The binder covers a stretch near the start of NAC domain-containing 86-like, a protein from the olive family (Oleaceae). This surface combines a short beta strand, a helix and neighbouring loops, with aromatic side chains and prolines set among charged groups.

Target sequence: MAFYRGGARRVALNLPQGFKFDPTDNEVLFYLKKNILDQHFPANVIPTADVYGTNPDEIPFWEFKDGNGSYWFFFTTKPSGDLVTEDGYWSPIMDAEITDGAKVVGFKRHLVFYQGKMSSGTQTLWNAHEYRVNPRIFTAVELNDGVKNKISNLVVCKIFHMEDDPVTDSDGEI

The starting minibinder has 74 residues and pairs its second strand with the target's backbone.

Starting sequence: MEEREREIRIIIYIEDENGDPSIAFLRLEVSSVEELRRRLKALIDALERAGFPISEEEIEEIRKELEKKLEKSE

Backbone model:
């Protein structure tokens, strides 16, 4: 369902209990495209952080308020090399295409954080989905040098701490 | 018989005084029409407090649409 309202003052949206900010993959790409085009959002729904350069337990999760503590969204810039932090690294385990009908509109990588040195780290429960737009969704008028650079480098990361299936220990129960 | 939670997705599109949009893609899980009505009232109240009053006509339309979606199986 869509709910539309115009002409009102800009406000922070304080979600009541039971509601989460939880876009679909395609809706995440909508936010990313808007950000790449410098089309301002009046609300600070998705903050910016250095996801790939920061140990997951040090990421400023308090800046993302609407995920109910289960996941966090951040805009981040991809580094020019390996995804390393002081204590570990992110490693891709799966790539997928995001489609709208028959068209590939973007891409999603599933990343897992490993603690330790590259290629010899210990898998943690920290996971992320990295979202990247397909450049083909932009018109020729939209594609200037600044936009092309952002398409290559700017992503959204959905960070989450994956629980085993079964439920975690008693401290994880509600 | 056990009621299952049902997922409802809500898109909120809000424009400020300059016409600049703010969009929220929300998820709500409910197990009954009664829960849906309670959660929807809370959302409407939050929007009104944030400066986005919703007409009673719009509230009724939203309620009917959401209840219809909740009644659909599978």
């Amino acid at each position: 369902m869509a709910f539309y309202r115009g002409g009102a003052r800009r406000v922070a949206l304080n979600l009541p209990q039971g509601f989460k900010f939880d876009p679909t993959d395609n809706e995440v790409l909508f936010y990313l495209k808007k950000n790449i085009l410098d089309q301002h959002f009046p609300a600070n729904v998705i903050p910016t952080a250095d996801v790939y350069g920061t140990n997951p337990d040090e990421i400023p999760f308090w800046e993302f308020k609407d995920g109910n503590g289960s996941y966090w969204f951040f805009f981040t810039t991809k580094p020019s090399g390996d995804l390393v932090t002081e204590d570990g690294y992110w490693s891709p385990i799966m790539d997928a295409e995001i489609t709208d009908g028959a068209k590939v509109v973007g891409f999603k990588r599933h990343l897992v954080f490993y603690q330790g040195k590259m290629s010899s780290g210990t898998q943690t429960l920290w996971n992320a989905h990295e979202y990247r737009v397909n450049p083909r969704i932009f018109t020729a008028v939209e594609l200037n040098d600044g936009v092309k650079n952002k398409i290559s480098n700017l992503v959204v990361c959905k960070i989450f701490h994956m629980e085993d299936d079964p439920v975690t220990d008693s401290d994880g129960e509600i | 018989m056990e009621e299952r939670e049902r997922e409802i997705r809500i898109i909120i599109y809000i424009e400020d005084e300059n016409g600049d949009p703010s969009i929220a893609f929300l998820r709500l899980e409910v197990s009954s029409v009664e829960e849906l009505r309670r959660r929807l009232k809370a959302l409407i109240d939050a929007l009104e407090r944030a400066g986005f009053p919703i007409s009673e006509e719009e509230i009724e339309e939203i309620r009917k649409e959401l209840e219809k979606k909740l009644e659909k199986s599978e």

All structures and changes in binding described here are computed, and none has been measured. Each design modifies the parent sequence, the best so far, and its substitutions carry forward only if it improves on that parent.

Q: What happens on changing binder arginine 27 to isoleucine?

A: Predicted affinity falls. Arg27, on the second strand, makes a backbone hydrogen bond with target Lys20 and a salt bridge with target Asp22. Isoleucine cannot form that bridge, but the design has no reliable placement, so the cause is uncertain.

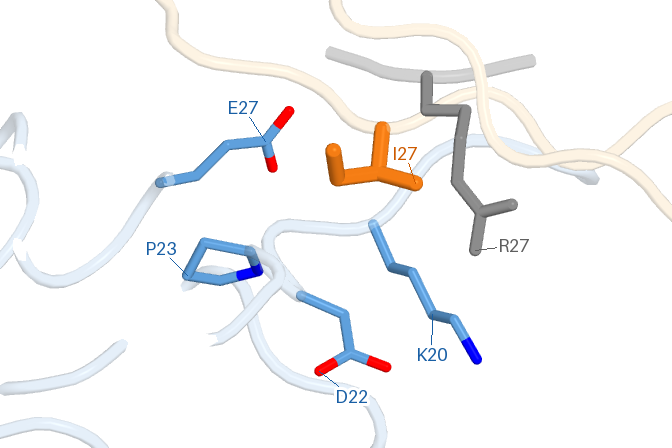
Arginine 27 to isoleucine near target Lys20 and Asp22, with the old side chain gray, the new orange and target residues blue. Here and below, any dashes link polar atoms that lie close in one sampled model; only those that persist from model to model count as bonds in the text.

Q: How does phenylalanine 25 to isoleucine fare, on the same strand?

A: The modelled interaction gets weaker. The parent's ring rests against target Pro23, Glu27, Phe30 and Tyr31. Isoleucine may fit there less well, though its contacts cannot be trusted.

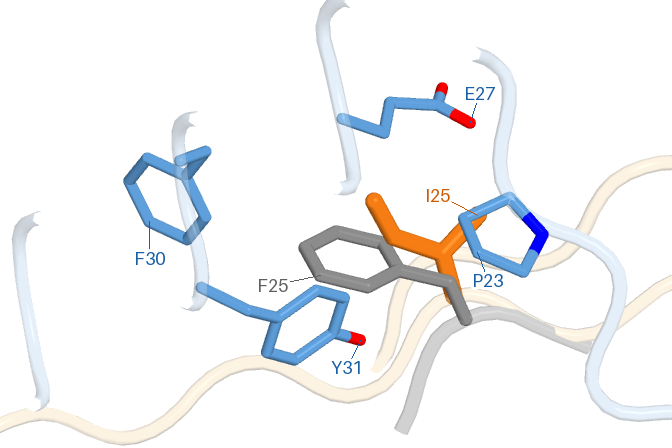
Phenylalanine 25 to isoleucine beside target Pro23, Phe30 and Tyr31.

Q: What about isoleucine 12 to phenylalanine, on the binder's first strand?

A: Predicted affinity is about the same, so the parent stays. Ile12 touches target Phe3, and the model leaves the new ring's position unresolved.

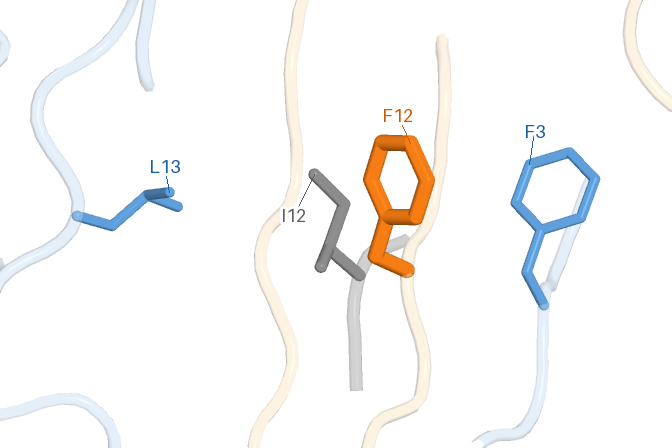
Isoleucine 12 to phenylalanine near target Phe3 and Leu13.

Q: What follows from alanine 24 to leucine with phenylalanine 25 to proline?

A: Predicted affinity rises sharply, giving a new parent sequence. Leu24 presses against target Phe21, which alanine only grazed. Pro25 also meets that ring and keeps the backbone bond to target Asp22, while binder Arg9 gains a salt bridge to target Glu27. Better burial of Phe21 may explain the gain, but neither substitution is tested alone.

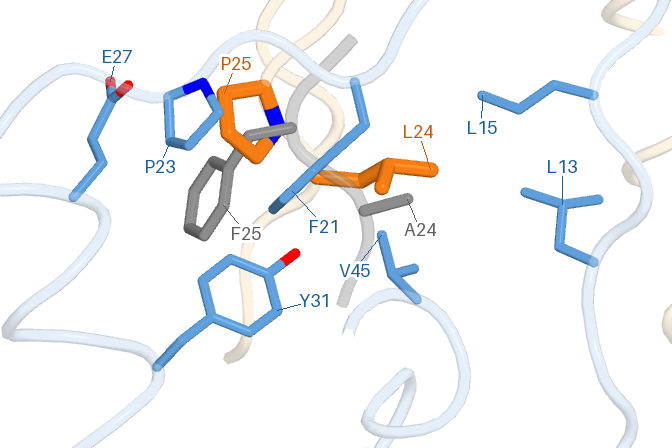
Alanine 24 to leucine and phenylalanine 25 to proline around target Phe21.

Q: What does binder arginine 27 to methionine do?

A: The modelled interaction gets stronger, and methionine is kept. The salt bridge goes, but Met27 retains the backbone bond and lies along target Lys20 and Asp22. Charge therefore seems dispensable. A long, flexible chain may suit this spot better than branched isoleucine, although that was tried in another parent.

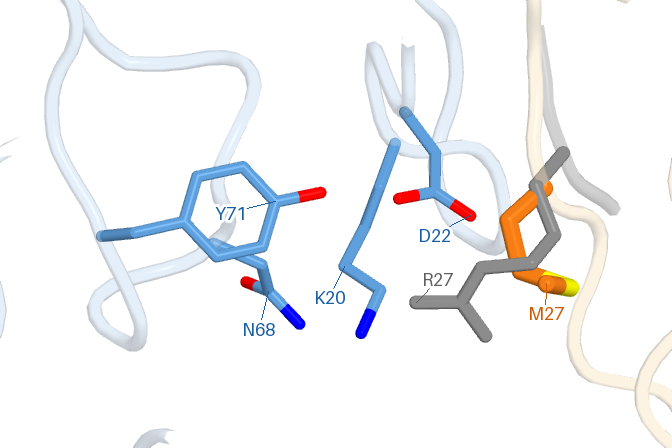
Arginine 27 to methionine beside target Lys20 and Asp22.

Q: How do glutamate 17 to tyrosine, alanine 42 to tyrosine and leucine 43 to phenylalanine fare together?

A: Predicted affinity falls steeply. On the binder's first helix, Tyr42 still meets target Pro16 and Phe43 adds target Leu15, but binder Leu26 and Arg39 lose target Phe19. The larger rings may disturb that cluster. Tyr17, in a loop, only brushes target Ala8.

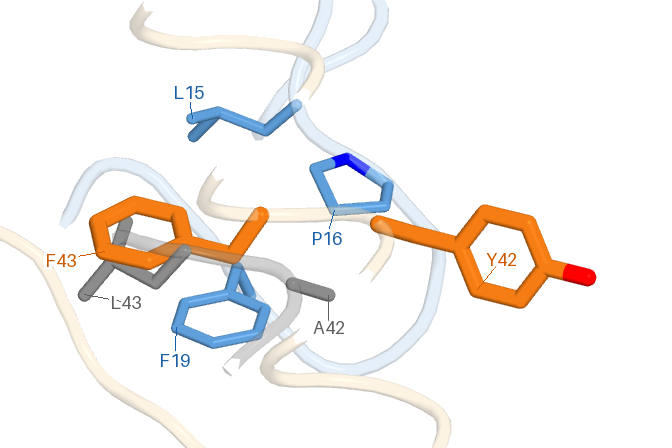
Alanine 42 to tyrosine and leucine 43 to phenylalanine near target Pro16 and Phe19.

Q: What about isoleucine 11 to phenylalanine plus leucine 24 to phenylalanine, one on each binder strand?

A: The modelled interaction gets much weaker. The binder shifts, and its Phe11 reaches target Glu27. Phe24 trades target Phe21 for Ala43 and Val45, suggesting that a ring sits less well in leucine's place.

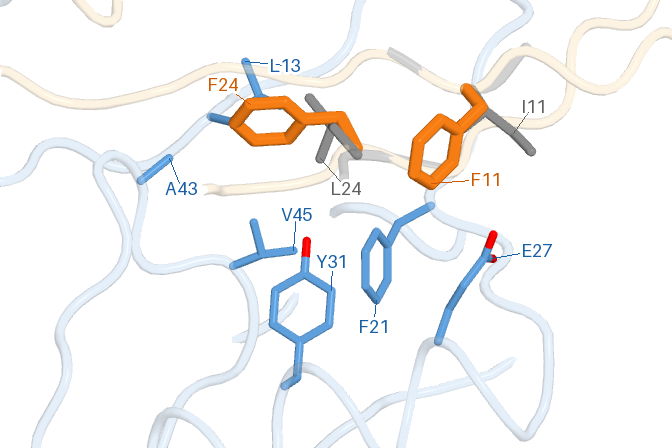
Isoleucine 11 and leucine 24, each to phenylalanine, near target Phe21, Glu27 and Val45.

Q: What comes of proline 25 to threonine, leucine 28 to asparagine, glutamate 29 to asparagine and leucine 47 to histidine?

A: There is a large fall in predicted affinity. In the parent, Pro25 covers target Phe21 and Leu28 covers target Phe19. Polar replacements plausibly suit those rings poorly, but no dependable structure confirms it.

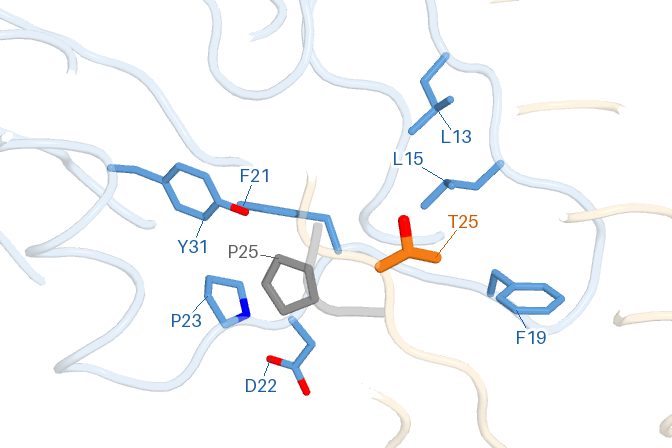
Proline 25 to threonine near target Phe21, Asp22 and Pro23.

Q: And isoleucine 23 to asparagine, leucine 24 to tryptophan, proline 25 to leucine and glutamate 29 to serine?

A: The modelled interaction gets far weaker. All lie on the binder's second strand, where Ile23 touched target Phe30, and Leu24 and Pro25 shared target Phe21. The new arrangement is too uncertain to single out a cause.

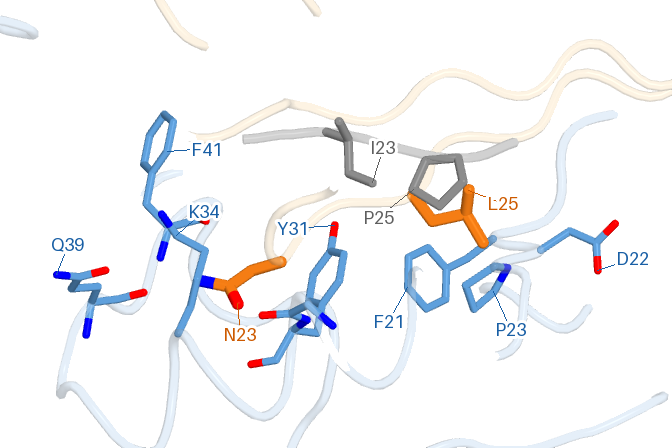
Proline 25 to leucine and isoleucine 23 to asparagine, overlaid on the parent's pose near target Phe21 and Phe30.

Q: What happens with aspartate 16 to asparagine, leucine 28 to methionine, leucine 43 to glutamine and phenylalanine 52 to leucine?

A: Predicted affinity falls a long way. The binder moves, and although Gln43 hydrogen bonds to the backbone of target Gln17, binder Arg39 loses its bond there. Binder Glu29 also loses its backbone pairing with target Gly18. A polar group beside target Phe19 may be part of the cost.

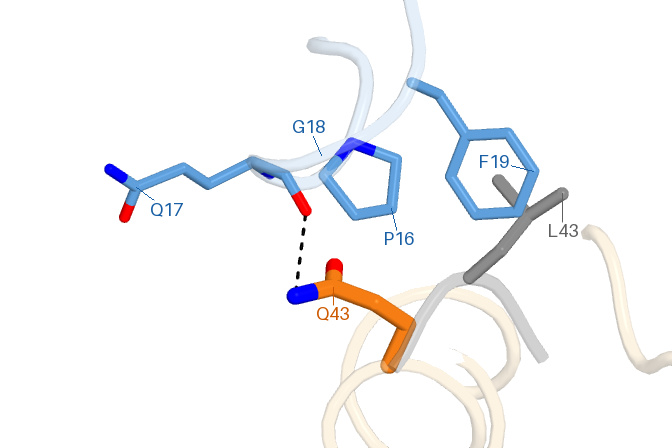
Leucine 43 to glutamine near target Gln17 and Phe19, with the old binder overlaid on the new pose.

Q: How about glutamate 15 to lysine, aspartate 16 to asparagine, valine 30 to alanine and glutamate 74 to glutamine?

A: Predicted affinity rises, and all four join the parent sequence. The contacts do not explain why: binder position 15 still grazes target Phe41, 16 still rests on it, and 30 and 74 make no lasting contact. The binder's reduced negative charge might contribute.

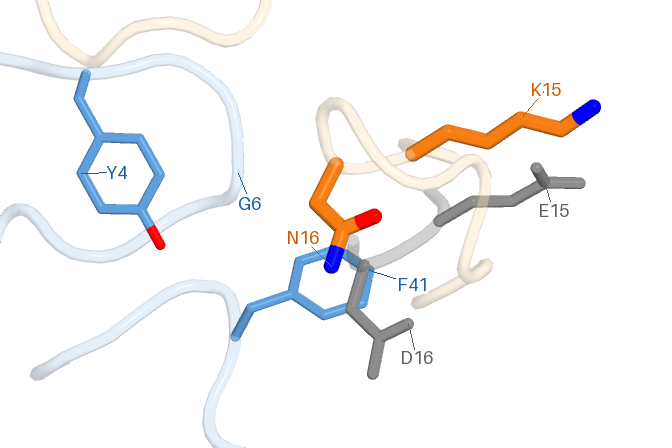
Glutamate 15 to lysine and aspartate 16 to asparagine near target Phe41.

Q: What results from glutamate 17 to phenylalanine, serine 22 to valine and leucine 24 to tyrosine?

A: The modelled interaction gets considerably weaker. Binder positions 17 and 22 lose their hydrogen bonds to the backbones of target Gly6 and Phe41, respectively, and binder Ile14 and Asn16 leave Phe41. Tyr24 adds a hydrogen bond to target Asp66, apparently too little to compensate.

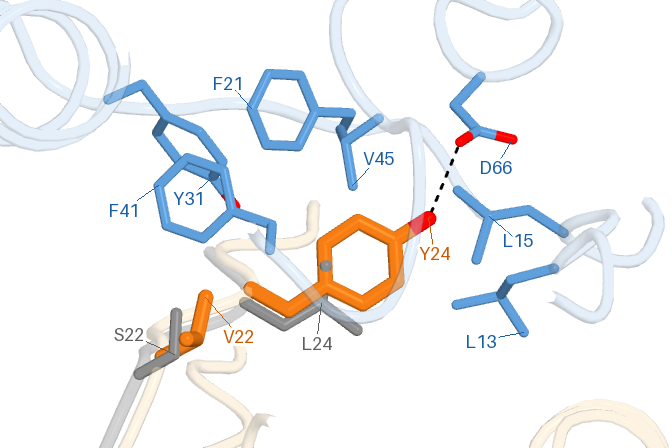
Leucine 24 to tyrosine and serine 22 to valine near target Phe21, Phe41 and Asp66.

Q: What does asparagine 18 to lysine do, in the loop between the binder's strands?

A: Predicted affinity hardly moves, and the parent stands. Lys18 hydrogen bonds to target His40, where asparagine had no stable contact. Binder Pro21 loses a bond to target Lys34, possibly offsetting this.

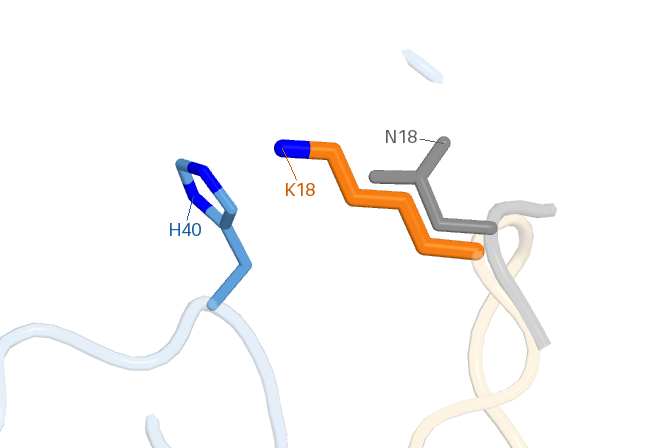
Asparagine 18 to lysine beside target His40.

Q: What of glutamate 7 to lysine, glutamate 17 to methionine and alanine 42 to valine?

A: Together they make the modelled interaction weaker. Met17 touches target Arg5, Phe41 and Pro42 but gives up glutamate's hydrogen bond to target Gly6, perhaps a poor trade. Val42 still meets target Pro16, and Lys7 stays off the interface.

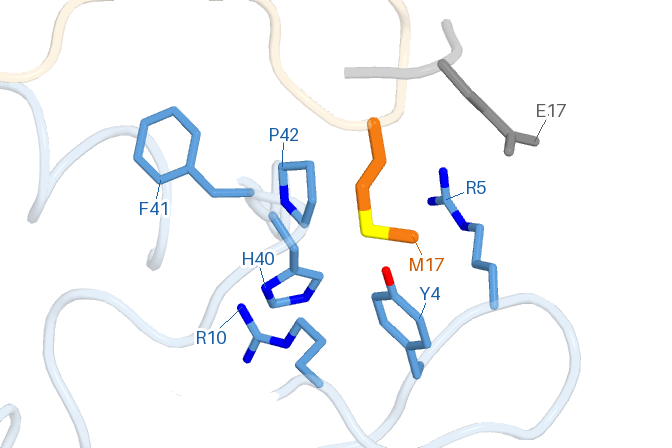
Glutamate 17 to methionine near target Arg5, Phe41 and Pro42, with the old binder overlaid on the new pose.

Q: How does a design with leucine 26 to methionine, arginine 39 to valine and leucine 43 to phenylalanine fare?

A: Its predicted affinity falls greatly. Met26 loses target Phe19, Val39 lacks arginine's hydrogen bond to target Gln17, and binder Leu24 leaves target Leu13 and Phe21. The nonpolar centre of the interface appears to loosen.

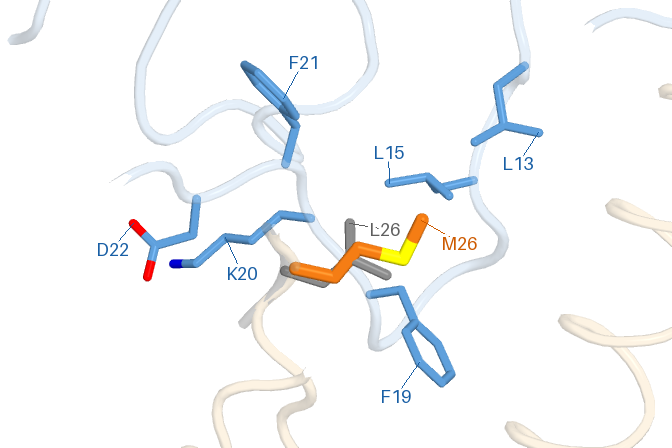
Leucine 26 to methionine near target Leu15 and Phe19.

Q: What about leucine 40 to tyrosine with leucine 43 to lysine, on the binder's first helix?

A: The modelled interaction gets much weaker. The binder shifts, Tyr40 finds no steady partner, and Lys43 loses target Pro16 while bonding to the backbone of target Gln17. Placing a charge against target Phe19 is probably costly.

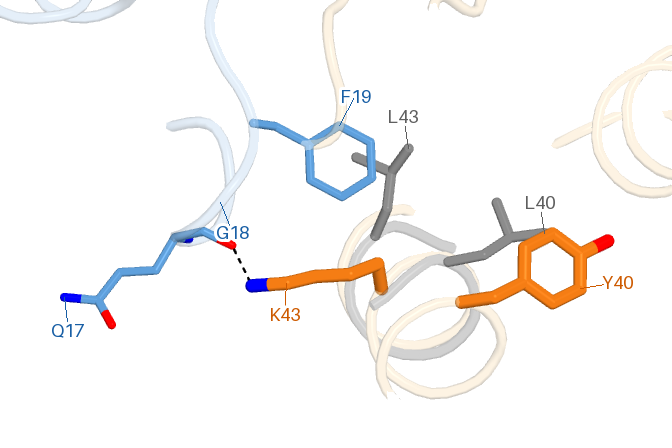
Leucine 43 to lysine and leucine 40 to tyrosine near target Gln17 and Phe19, with the old binder overlaid on the new pose.

Q: What follows from tyrosine 13 to proline, glutamate 35 to glutamine and phenylalanine 52 to leucine?

A: Predicted affinity rises, and all three are kept. Binder loop position 52 moves from target Phe41 and Pro42 to Pro42 and Ala43, while binder Glu17 gains contact with Phe41 and a backbone bond to target His40. Pro13 and Gln35 make no lasting contacts but could act indirectly, so the credit cannot be assigned.

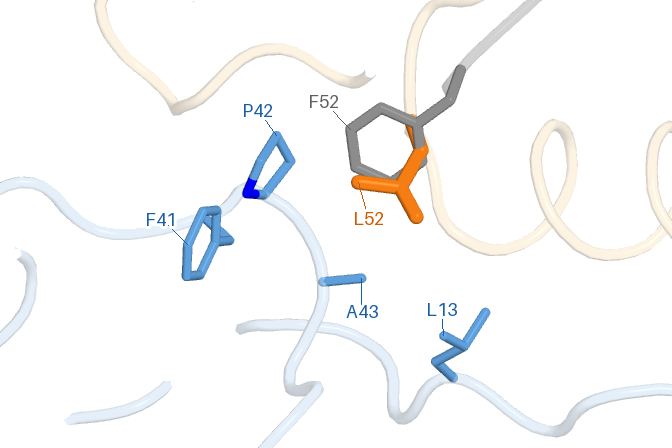
Phenylalanine 52 to leucine near target Phe41, Pro42 and Ala43.

This design is the best overall, with a confidently modelled interface and predicted affinity far above that of the start.

Final sequence: MEEREREIRIIIPIKNENGDPSILPLMLEASSVEQLRRRLKALIDALERAGLPISEEEIEEIRKELEKKLEKSQ

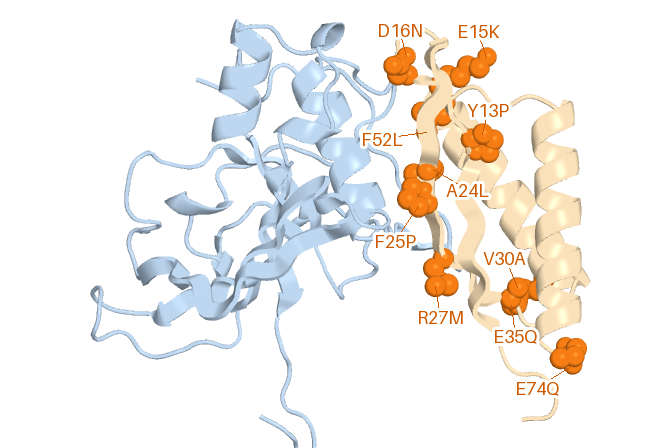
The final complex, with the target pale blue, the binder pale orange and side chains that differ from the start as orange spheres.

The predictions favor a binder strand whose backbone at positions 25, 27 and 29 pairs with target Asp22, Lys20 and Gly18. Moderately sized nonpolar side chains carry the centre: Ile23 against target Phe30, Leu24 and Pro25 around target Phe21, and Leu26, Leu28 and Leu43 around target Phe19. Flexible methionine suits position 27. At the edges, binder Arg9 pairs with target Asp22 and Glu27, while polar Glu17 and nonpolar Leu52 meet the target loop from His40 to Ala43.

The predictions disfavor aromatic rings at binder position 24, replacing Pro25, and aromatic, polar or charged residues at 43, though all of these came with other substitutions. An extra hydrogen bond seems a poor exchange for disturbing the packing around the target's phenylalanines.